The target is a toxin from Caedibacter taeniospiralis.

Target sequence: MKFKYSEEKNSWLLEQRGIGFAEMITEIEKGNIIDIVMHTNQTRYPHQRVMRILCLGTVYCVPYVKETEDVFFLKTLYPSRKATKEYLRQLKEE

Starting nanobody, numbered sequentially along the chain: QVQLVESGGGSVQAGGSLRLSCAASGNLDDDTNVGWFRQAPGKEREGVAALINELSLPYYADSVKGRFTVSLDNAKNTVYLQMNSLKPEDTALYYCAAFGKSYNPGNLNEKYVDYWGQGTQVTVSA

Co-folded model of the target and the binder:
Amino acid sequence: MKFKYSEEKNSWLLEQRGIGFAEMITEIEKGNIIDIVMHTNQTRYPHQRVMRILCLGTVYCVPYVKETEDVFFLKTLYPSRKATKEYLRQLKEE
Amino acid sequence: QVQLVESGGGSVQAGGSLRLSCAASGNLDDDTNVGWFRQAPGKEREGVAALINELSLPYYADSVKGRFTVSLDNAKNTVYLQMNSLKPEDTALYYCAAFGKSYNPGNLNEKYVDYWGQGTQVTVSA
């Protein structure tokens, strides 16, 4: 299993948002994937899936494309306040 | 509806190997994650290994890392657990499990298991 990404996009994410793909890959390897869902905009991004990753108390959405059975290209990442609230609510109900 | 049937359990001396199989029948989606749990006498059931099907990404309990390997044969719809370098403390009833979408597999948390197998006994003698 191999993750790939644009180095230019990663640099932009680090500079603008303080977090990049390396942090997401680290959390994936630790098992901090909450789930994998279909991209909400199937008209613009048909067949794309989104990993939802827990990182430092925040849920990040990481859209990706599957290039081969073992290679996954990470498109971007963004935090989701809605998913974070939902996850935290589920923890309190446990 | 998914049915899970384990096989391959048995008795083995310490240091030996066993391979457990779990045949899945019914509608096992590409999104369905699979795993193995075990319960030793007098203990709570604990997670052993899980596989995120979409990513072919395995997770293991610390007690079995480097000794056990989980895998999936998509053509046969069968989950395997290869157990090497077995120890007496691996003695347990081993259950195949299938998870729903809302699962954090690194937890190996049985709360998120939707379907269980019947269990297959593994006994490791000193």
């Amino acid at each position: 299993m191999k993750f790939k990404y644009s180095e230019e996009k990663n640099s932009w994410l680090l500079e603008q948002r303080g977090i990049g793909f390396a942090e997401m890959i680290t959390e994936i390897e630790k098992g901090n994937i909450i789930d994998i869902v279909m991209h909400t905009n199937q008209t613009r991004y048909p067949h794309q899936r989104v990993m939802r990753i827990l990182c430092l108390g925040t849920v990040y959405c990481v859209p990706y494309v599957k290039e081969t059975e073992d290679v996954f290209f990470l498109k971007t990442l963004y935090p989701s306040r809605k998913a974070t609230k939902e996850y935290l609510r589920q923890l309190k109900e446990e | 509806q998914v049915q899970l049937v384990e096989s391959g359990g048995g008795s083995v001396q310490a240091g030996g190997s066993l391979r457990l199989s779990c045949a899945a029948s019914g509608n096992l989606d590409d999104d369905t994650n699979v795993g193995w749990f075990r319960q030793a006498p007098g203990k709570e059931r604990e997670g052993v290994a899980a596989l995120i099907n979409e990513l072919s990404l395995p997770y293991y309990a610390d007690s079995v890392k480097g000794r056990f390997t989980v895998s999936l044969d998509n053509a046969k719809n069968t989950v395997y657990l290869q157990m090497n370098s077995l120890k007496p403390e691996d003695t347990a009833l081993y259950y195949c499990a299938a998870f729903g979408k809302s699962y954090n597999p690194g937890n190996l948390n049985e709360k998120y298991v939707d379907y269980w197998g019947q269990g297959t006994q593994v006994t490791v003698s000193a």

All structures and binding effects described here were predicted by computation, and none was measured.

The first candidate, K101R in CDR3, left the modelled interaction essentially unchanged. The lysine had only grazed target D35, and arginine found no lasting partner, so little was lost or gained. The starting design remained the reference.

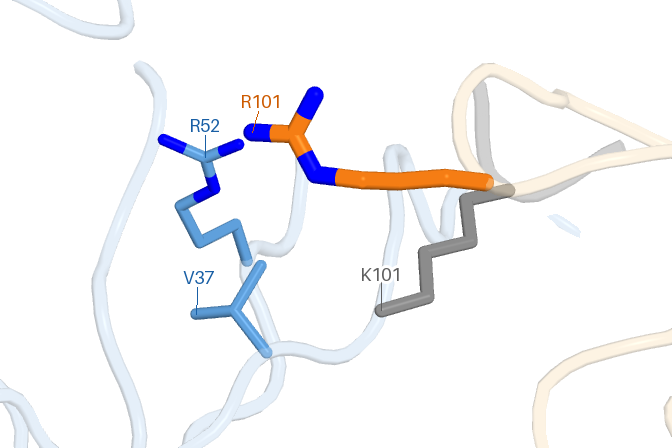
K101R near target V37 and R52, with the old side chain in gray, the new one in orange and target residues in blue. Here and below, any dashes link polar atoms that lie close in one sampled model; the text counts only contacts that most of the models share.

With E54D/Y103F/N104Y, the modelled interaction became weaker, and no reliable pose emerged. In CDR2, E54 had packed against target I36, R49 and Y64, forming a salt bridge with R49 and a hydrogen bond with Y64. The shorter aspartate may have reached these less well, but the two mutations at lightly engaged CDR3 positions could also have been responsible.

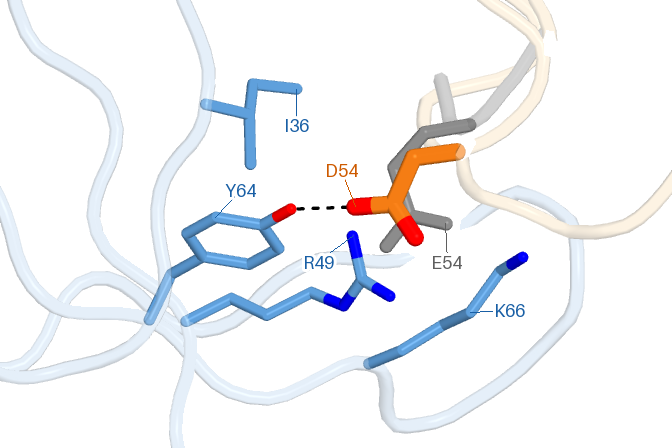
E54D with target I36, R49, Y64 and K66.

L57I in CDR2 made the modelled interaction much weaker. Leucine had rested against target M1, whereas the isoleucine variant had no dependable pose. Since the two residues are isomers, branching next to the backbone was probably the difficulty.

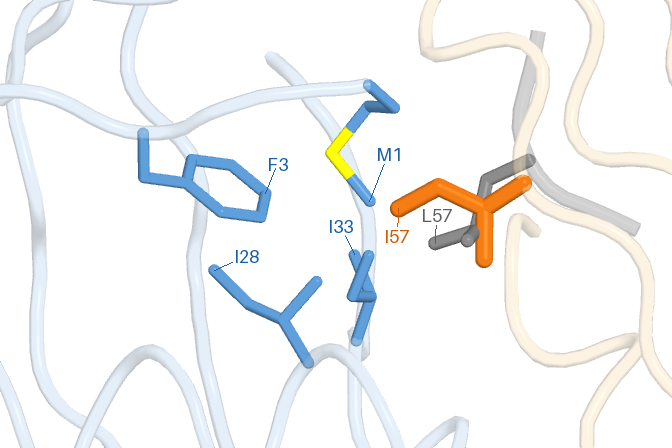
L57I with target M1, F3, I28 and I33.

Y103M made little difference to the modelled interaction. Tyrosine had brushed target I33, I34 and D35, and methionine still brushed the last two, suggesting that the aromatic ring contributed little.

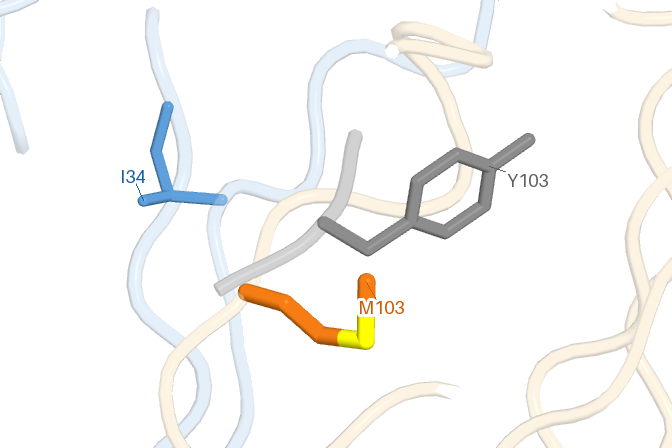
Y103M beside target I34.

The modelled interaction weakened greatly with D31L/Y59V/Y103E, and the pose became uncertain. Leucine could not replace the salt bridge from CDR1 residue D31 to target R49. Valine lacked the reach and hydroxyl of CDR2 residue Y59, which had packed on target G31 and hydrogen-bonded to the backbone of I28. Binder position 103 also acquired a negative charge near target D35. These possible costs could not be separated.

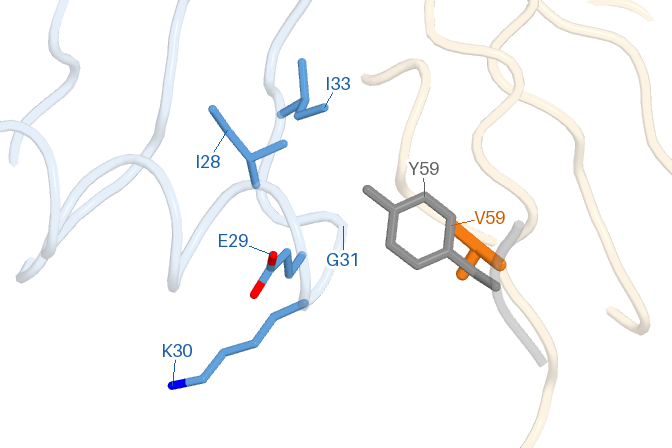
Y59V with target I28, E29, K30, G31 and I33.

N104P strengthened the modelled interaction and became the reference. Asparagine had skimmed target residues G31 to I34, while proline settled against N32 and I34. Its ring restricts the backbone and may have held CDR3 in a suitable shape. Binder L55 gained packing on target Y64, binder Y103 on target Q90, and binder N107 hydrogen-bonded to the target backbone at G31. The gain came despite the loss of the salt bridge from binder D31, the packing of binder I52 on target I33, and the hydrogen bond from binder E54 to target Y64.

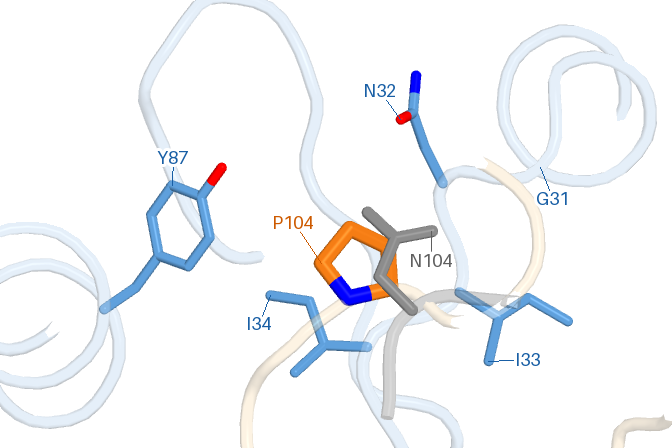
N104P with target G31, N32, I33, I34 and Y87.

Tried on this new reference, L57I gave a weaker modelled interaction. Isoleucine kept the contact with target M1, and binder S102 gained a hydrogen bond to target D35. The contacts therefore did not explain the decline, although it again pointed to a preference for leucine's shape.

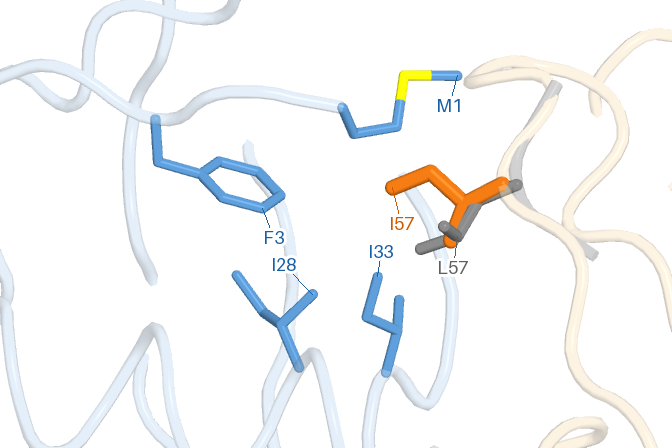
L57I with target M1, F3, I28 and I33.

S56N in CDR2 also weakened the modelled interaction. Serine's faint contact with target M1 disappeared. Binder D31 and E54 recovered their lost polar contacts, but binder Y103 no longer packed on target Q90, and binder P104 and N107 lost their contacts with target N32. The cost seemed to arise indirectly, in CDR3.

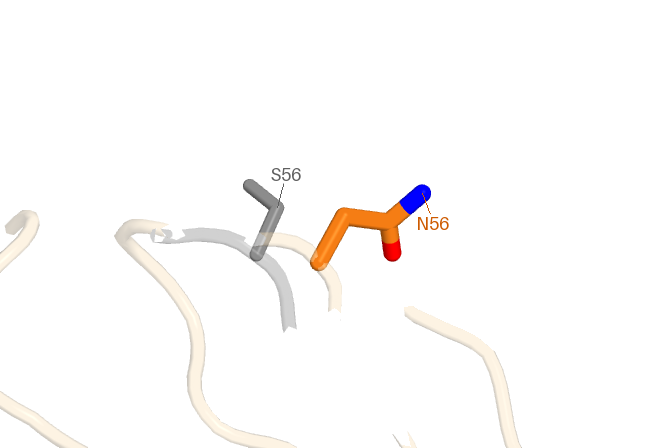
S56N, with no target residue close enough to show.

A weaker modelled interaction followed L57F. The larger ring reached target E29 as well as M1, and binder E54 regained its hydrogen bond to target Y64. However, binder L55 lost target Y64 while picking up M1, binder P104 lost target N32, and binder N107 lost its backbone partner. The extra bulk may have disturbed the surrounding fit.

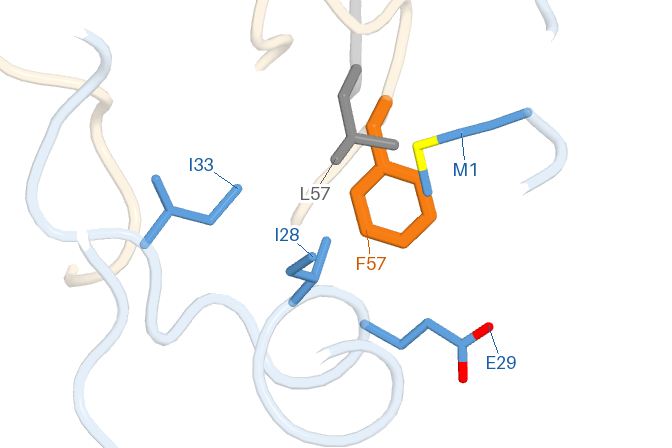
L57F with target M1, I28, E29 and I33.

For E54A/S56N/Y103R, the modelled interaction grew stronger, and all three mutations entered the reference. Alanine kept the packing on target I36 but gave up the salt bridge with R49, while N56 only grazed target M1. Arginine exchanged tyrosine's contacts with target Q90 for a salt bridge with E94 and a backbone-to-backbone hydrogen bond with I34. Binder S102 gained a hydrogen bond to target D35, and binder N107 lost one to target N32. The new charge pair was a plausible contributor, though its effect was not isolated.

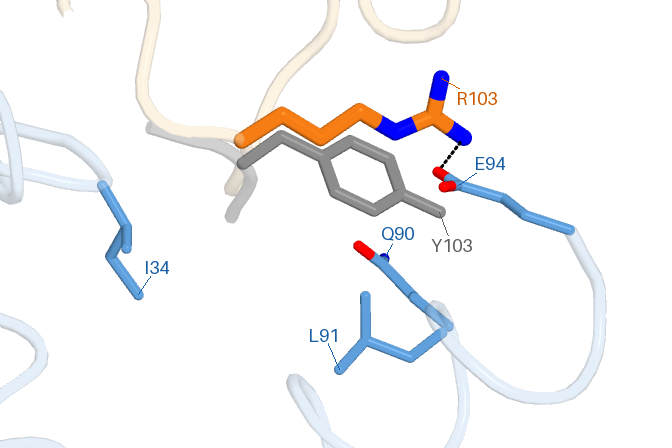
Y103R with target I34, Q90, L91 and E94.

L108M in CDR3 left the modelled interaction far weaker. Neither side chain held a lasting target contact, yet hydrogen bonds from binder S102 to target R52 and from binder R103 to target I34 vanished. Leucine may have supported the loop from within the nanobody.

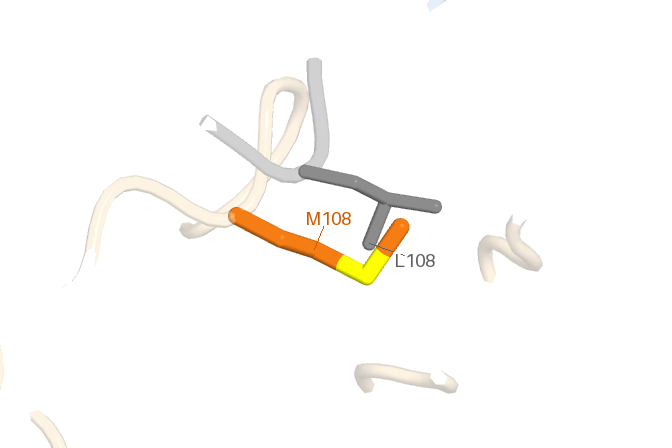
L108M, with no target residue near enough to draw.

L55D/L57R/Y59F sharply weakened the modelled interaction and yielded no trustworthy pose. Binder L55 had occupied a hydrophobic patch formed by target I36, M51, Y64 and F72, where burying aspartate would probably be costly. Arginine also placed a charge at the contact with target M1, and phenylalanine removed the hydroxyl that had bonded to the target backbone at I28. Any of these could have contributed.

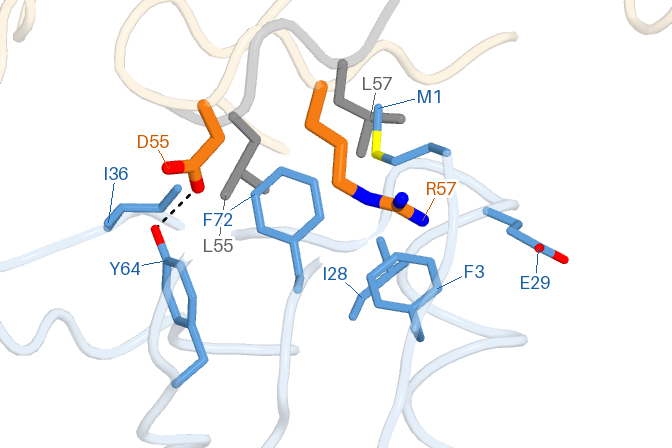
L55D and L57R with target M1, F3, I28, E29, I36, Y64 and F72.

The modelled interaction stayed about level with D30E/I52Q/K101R, which was not carried forward. The longer E30 in CDR1 formed a salt bridge with target R49, and Q52 in CDR2 packed on target I36, each improving on a marginal contact. R101 again had no lasting partner. These gains were perhaps offset as binder A54 lost target I36 and binder S102 lost hydrogen bonds to target D35 and R52.

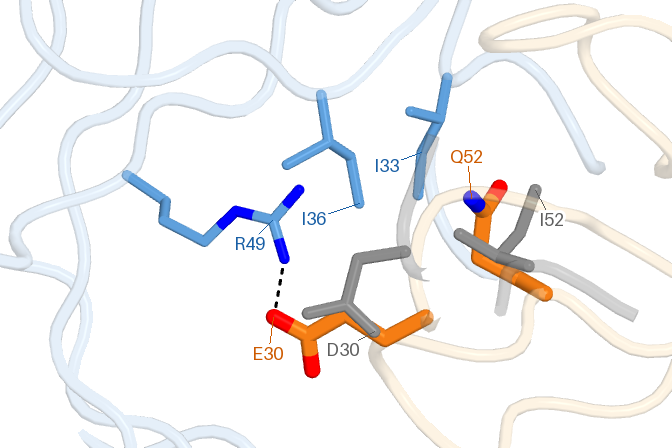
D30E and I52Q with target I33, I36 and R49.

N107Y produced a much weaker modelled interaction. Asparagine had lain lightly against the target at K30, G31 and N32, whereas tyrosine packed on G31 and I33 and hydrogen-bonded to the I33 backbone. Binder N56 and P104 also reached target D70 and Y87, respectively. Yet binder A54 lost target I36, and binder S102 lost its hydrogen bonds to target D35, suggesting that the ring was accommodated at the expense of more useful contacts.

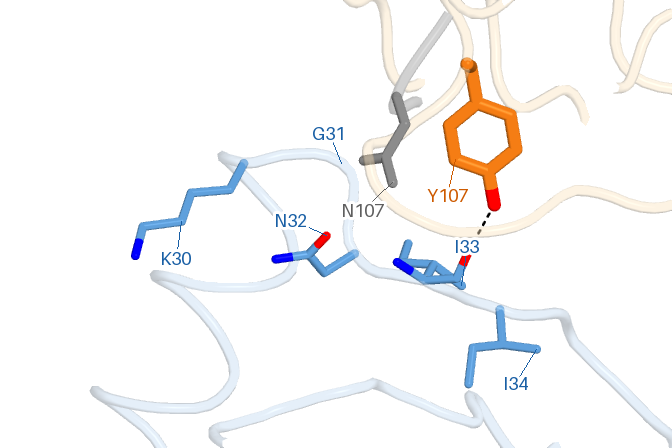
N107Y with target K30, G31, N32, I33 and I34.

With L57I/G106S/Y112K, the modelled interaction was far weaker and no pose was convincing. Besides repeating the unfavorable isoleucine, this candidate replaced a flexible CDR3 glycine beside target G31 and removed a tyrosine that had packed on target E94. Lysine might have paired with that glutamate, but any such benefit did not rescue the combination.

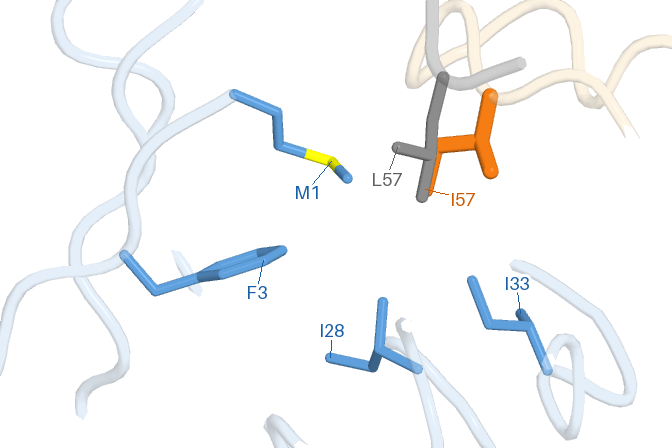
L57I with target M1, F3, I28 and I33.

D30E/L55F/K101F weakened the modelled interaction considerably. E30 formed salt bridges with target R49 and K66, F55 added target F3 and I33 to leucine's partners, and F101 spread across target I33 to I36. The pose shifted, however. Binder R103, P104 and P105 found new partners, while binder A54 lost target I36 and binder S102 lost target D35. The two rings may have been too bulky for the previous arrangement, so broader contact did not mean a better fit.

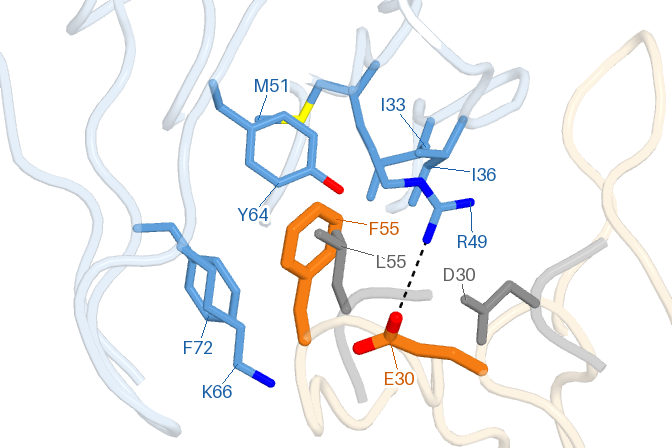
L55F and D30E with target I33, I36, R49, M51, Y64, K66 and F72.

G100V in CDR3 made the modelled interaction stronger and became the reference. Neither residue contacted the target steadily. Binder N107 regained its hydrogen bond to target N32, while binder S102 and R103 lost backbone hydrogen bonds to target D35 and I34, respectively. This exchange did not readily explain the gain, but valine may have steadied the loop by limiting its flexibility.

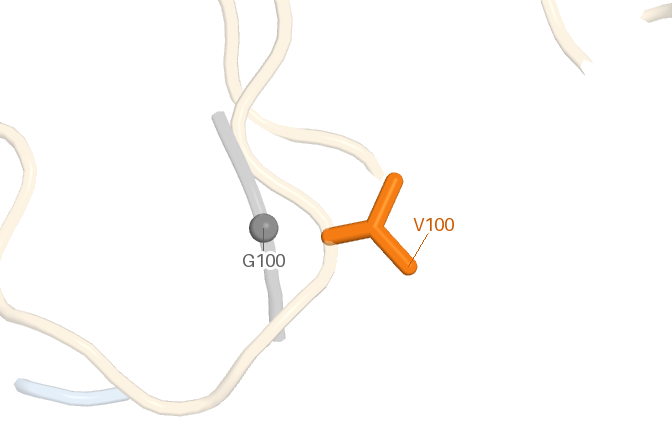
G100V, with no target residue close enough to appear.

The best design thus carried E54A/S56N/G100V/Y103R/N104P. Its interface was predicted with confidence, and its modelled interaction was much stronger than that of the starting nanobody.

Final sequence: QVQLVESGGGSVQAGGSLRLSCAASGNLDDDTNVGWFRQAPGKEREGVAALINALNLPYYADSVKGRFTVSLDNAKNTVYLQMNSLKPEDTALYYCAAFVKSRPPGNLNEKYVDYWGQGTQVTVSA

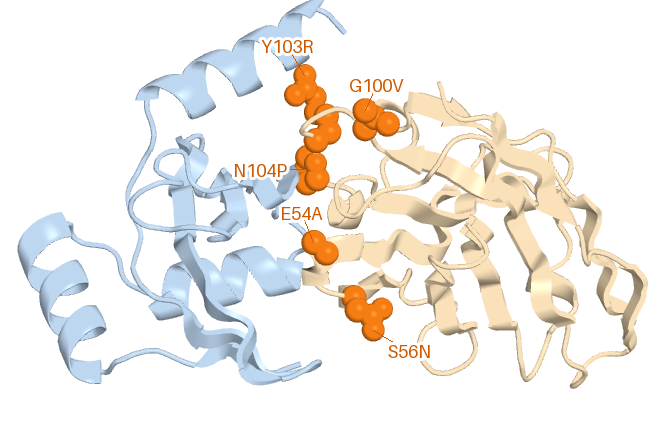
The final complex, with the target in pale blue, the binder in pale orange and side chains that differ from the start as orange spheres.

Against this target, the predictions favored moderately sized nonpolar side chains in CDR2: L55 on target I36, M51, Y64 and F72, I52 and A54 beside target I36, and leucine specifically at 57 against target M1. Polar contacts completed the interface, with binder Y59 bonded to the target backbone at I28 and acidic binder D31 paired with target R49. In CDR3, the favored arrangement placed the small, polar S102 at target D35 and R52, the basic R103 at target Q90 and E94, the rigid P104 on target N32 and I34, and the amide of N107 at target G31 and N32. Binder V100 and L108 were preferred despite making no steady target contact, probably for their effect on loop shape. The predictions argued against isoleucine or phenylalanine at binder position 57, tyrosine at 107 and methionine at 108. Less certainly, since these came in combinations, they disfavored charge at binder positions 55 and 57, aromatic bulk at 55 and 101, and replacement of Y59.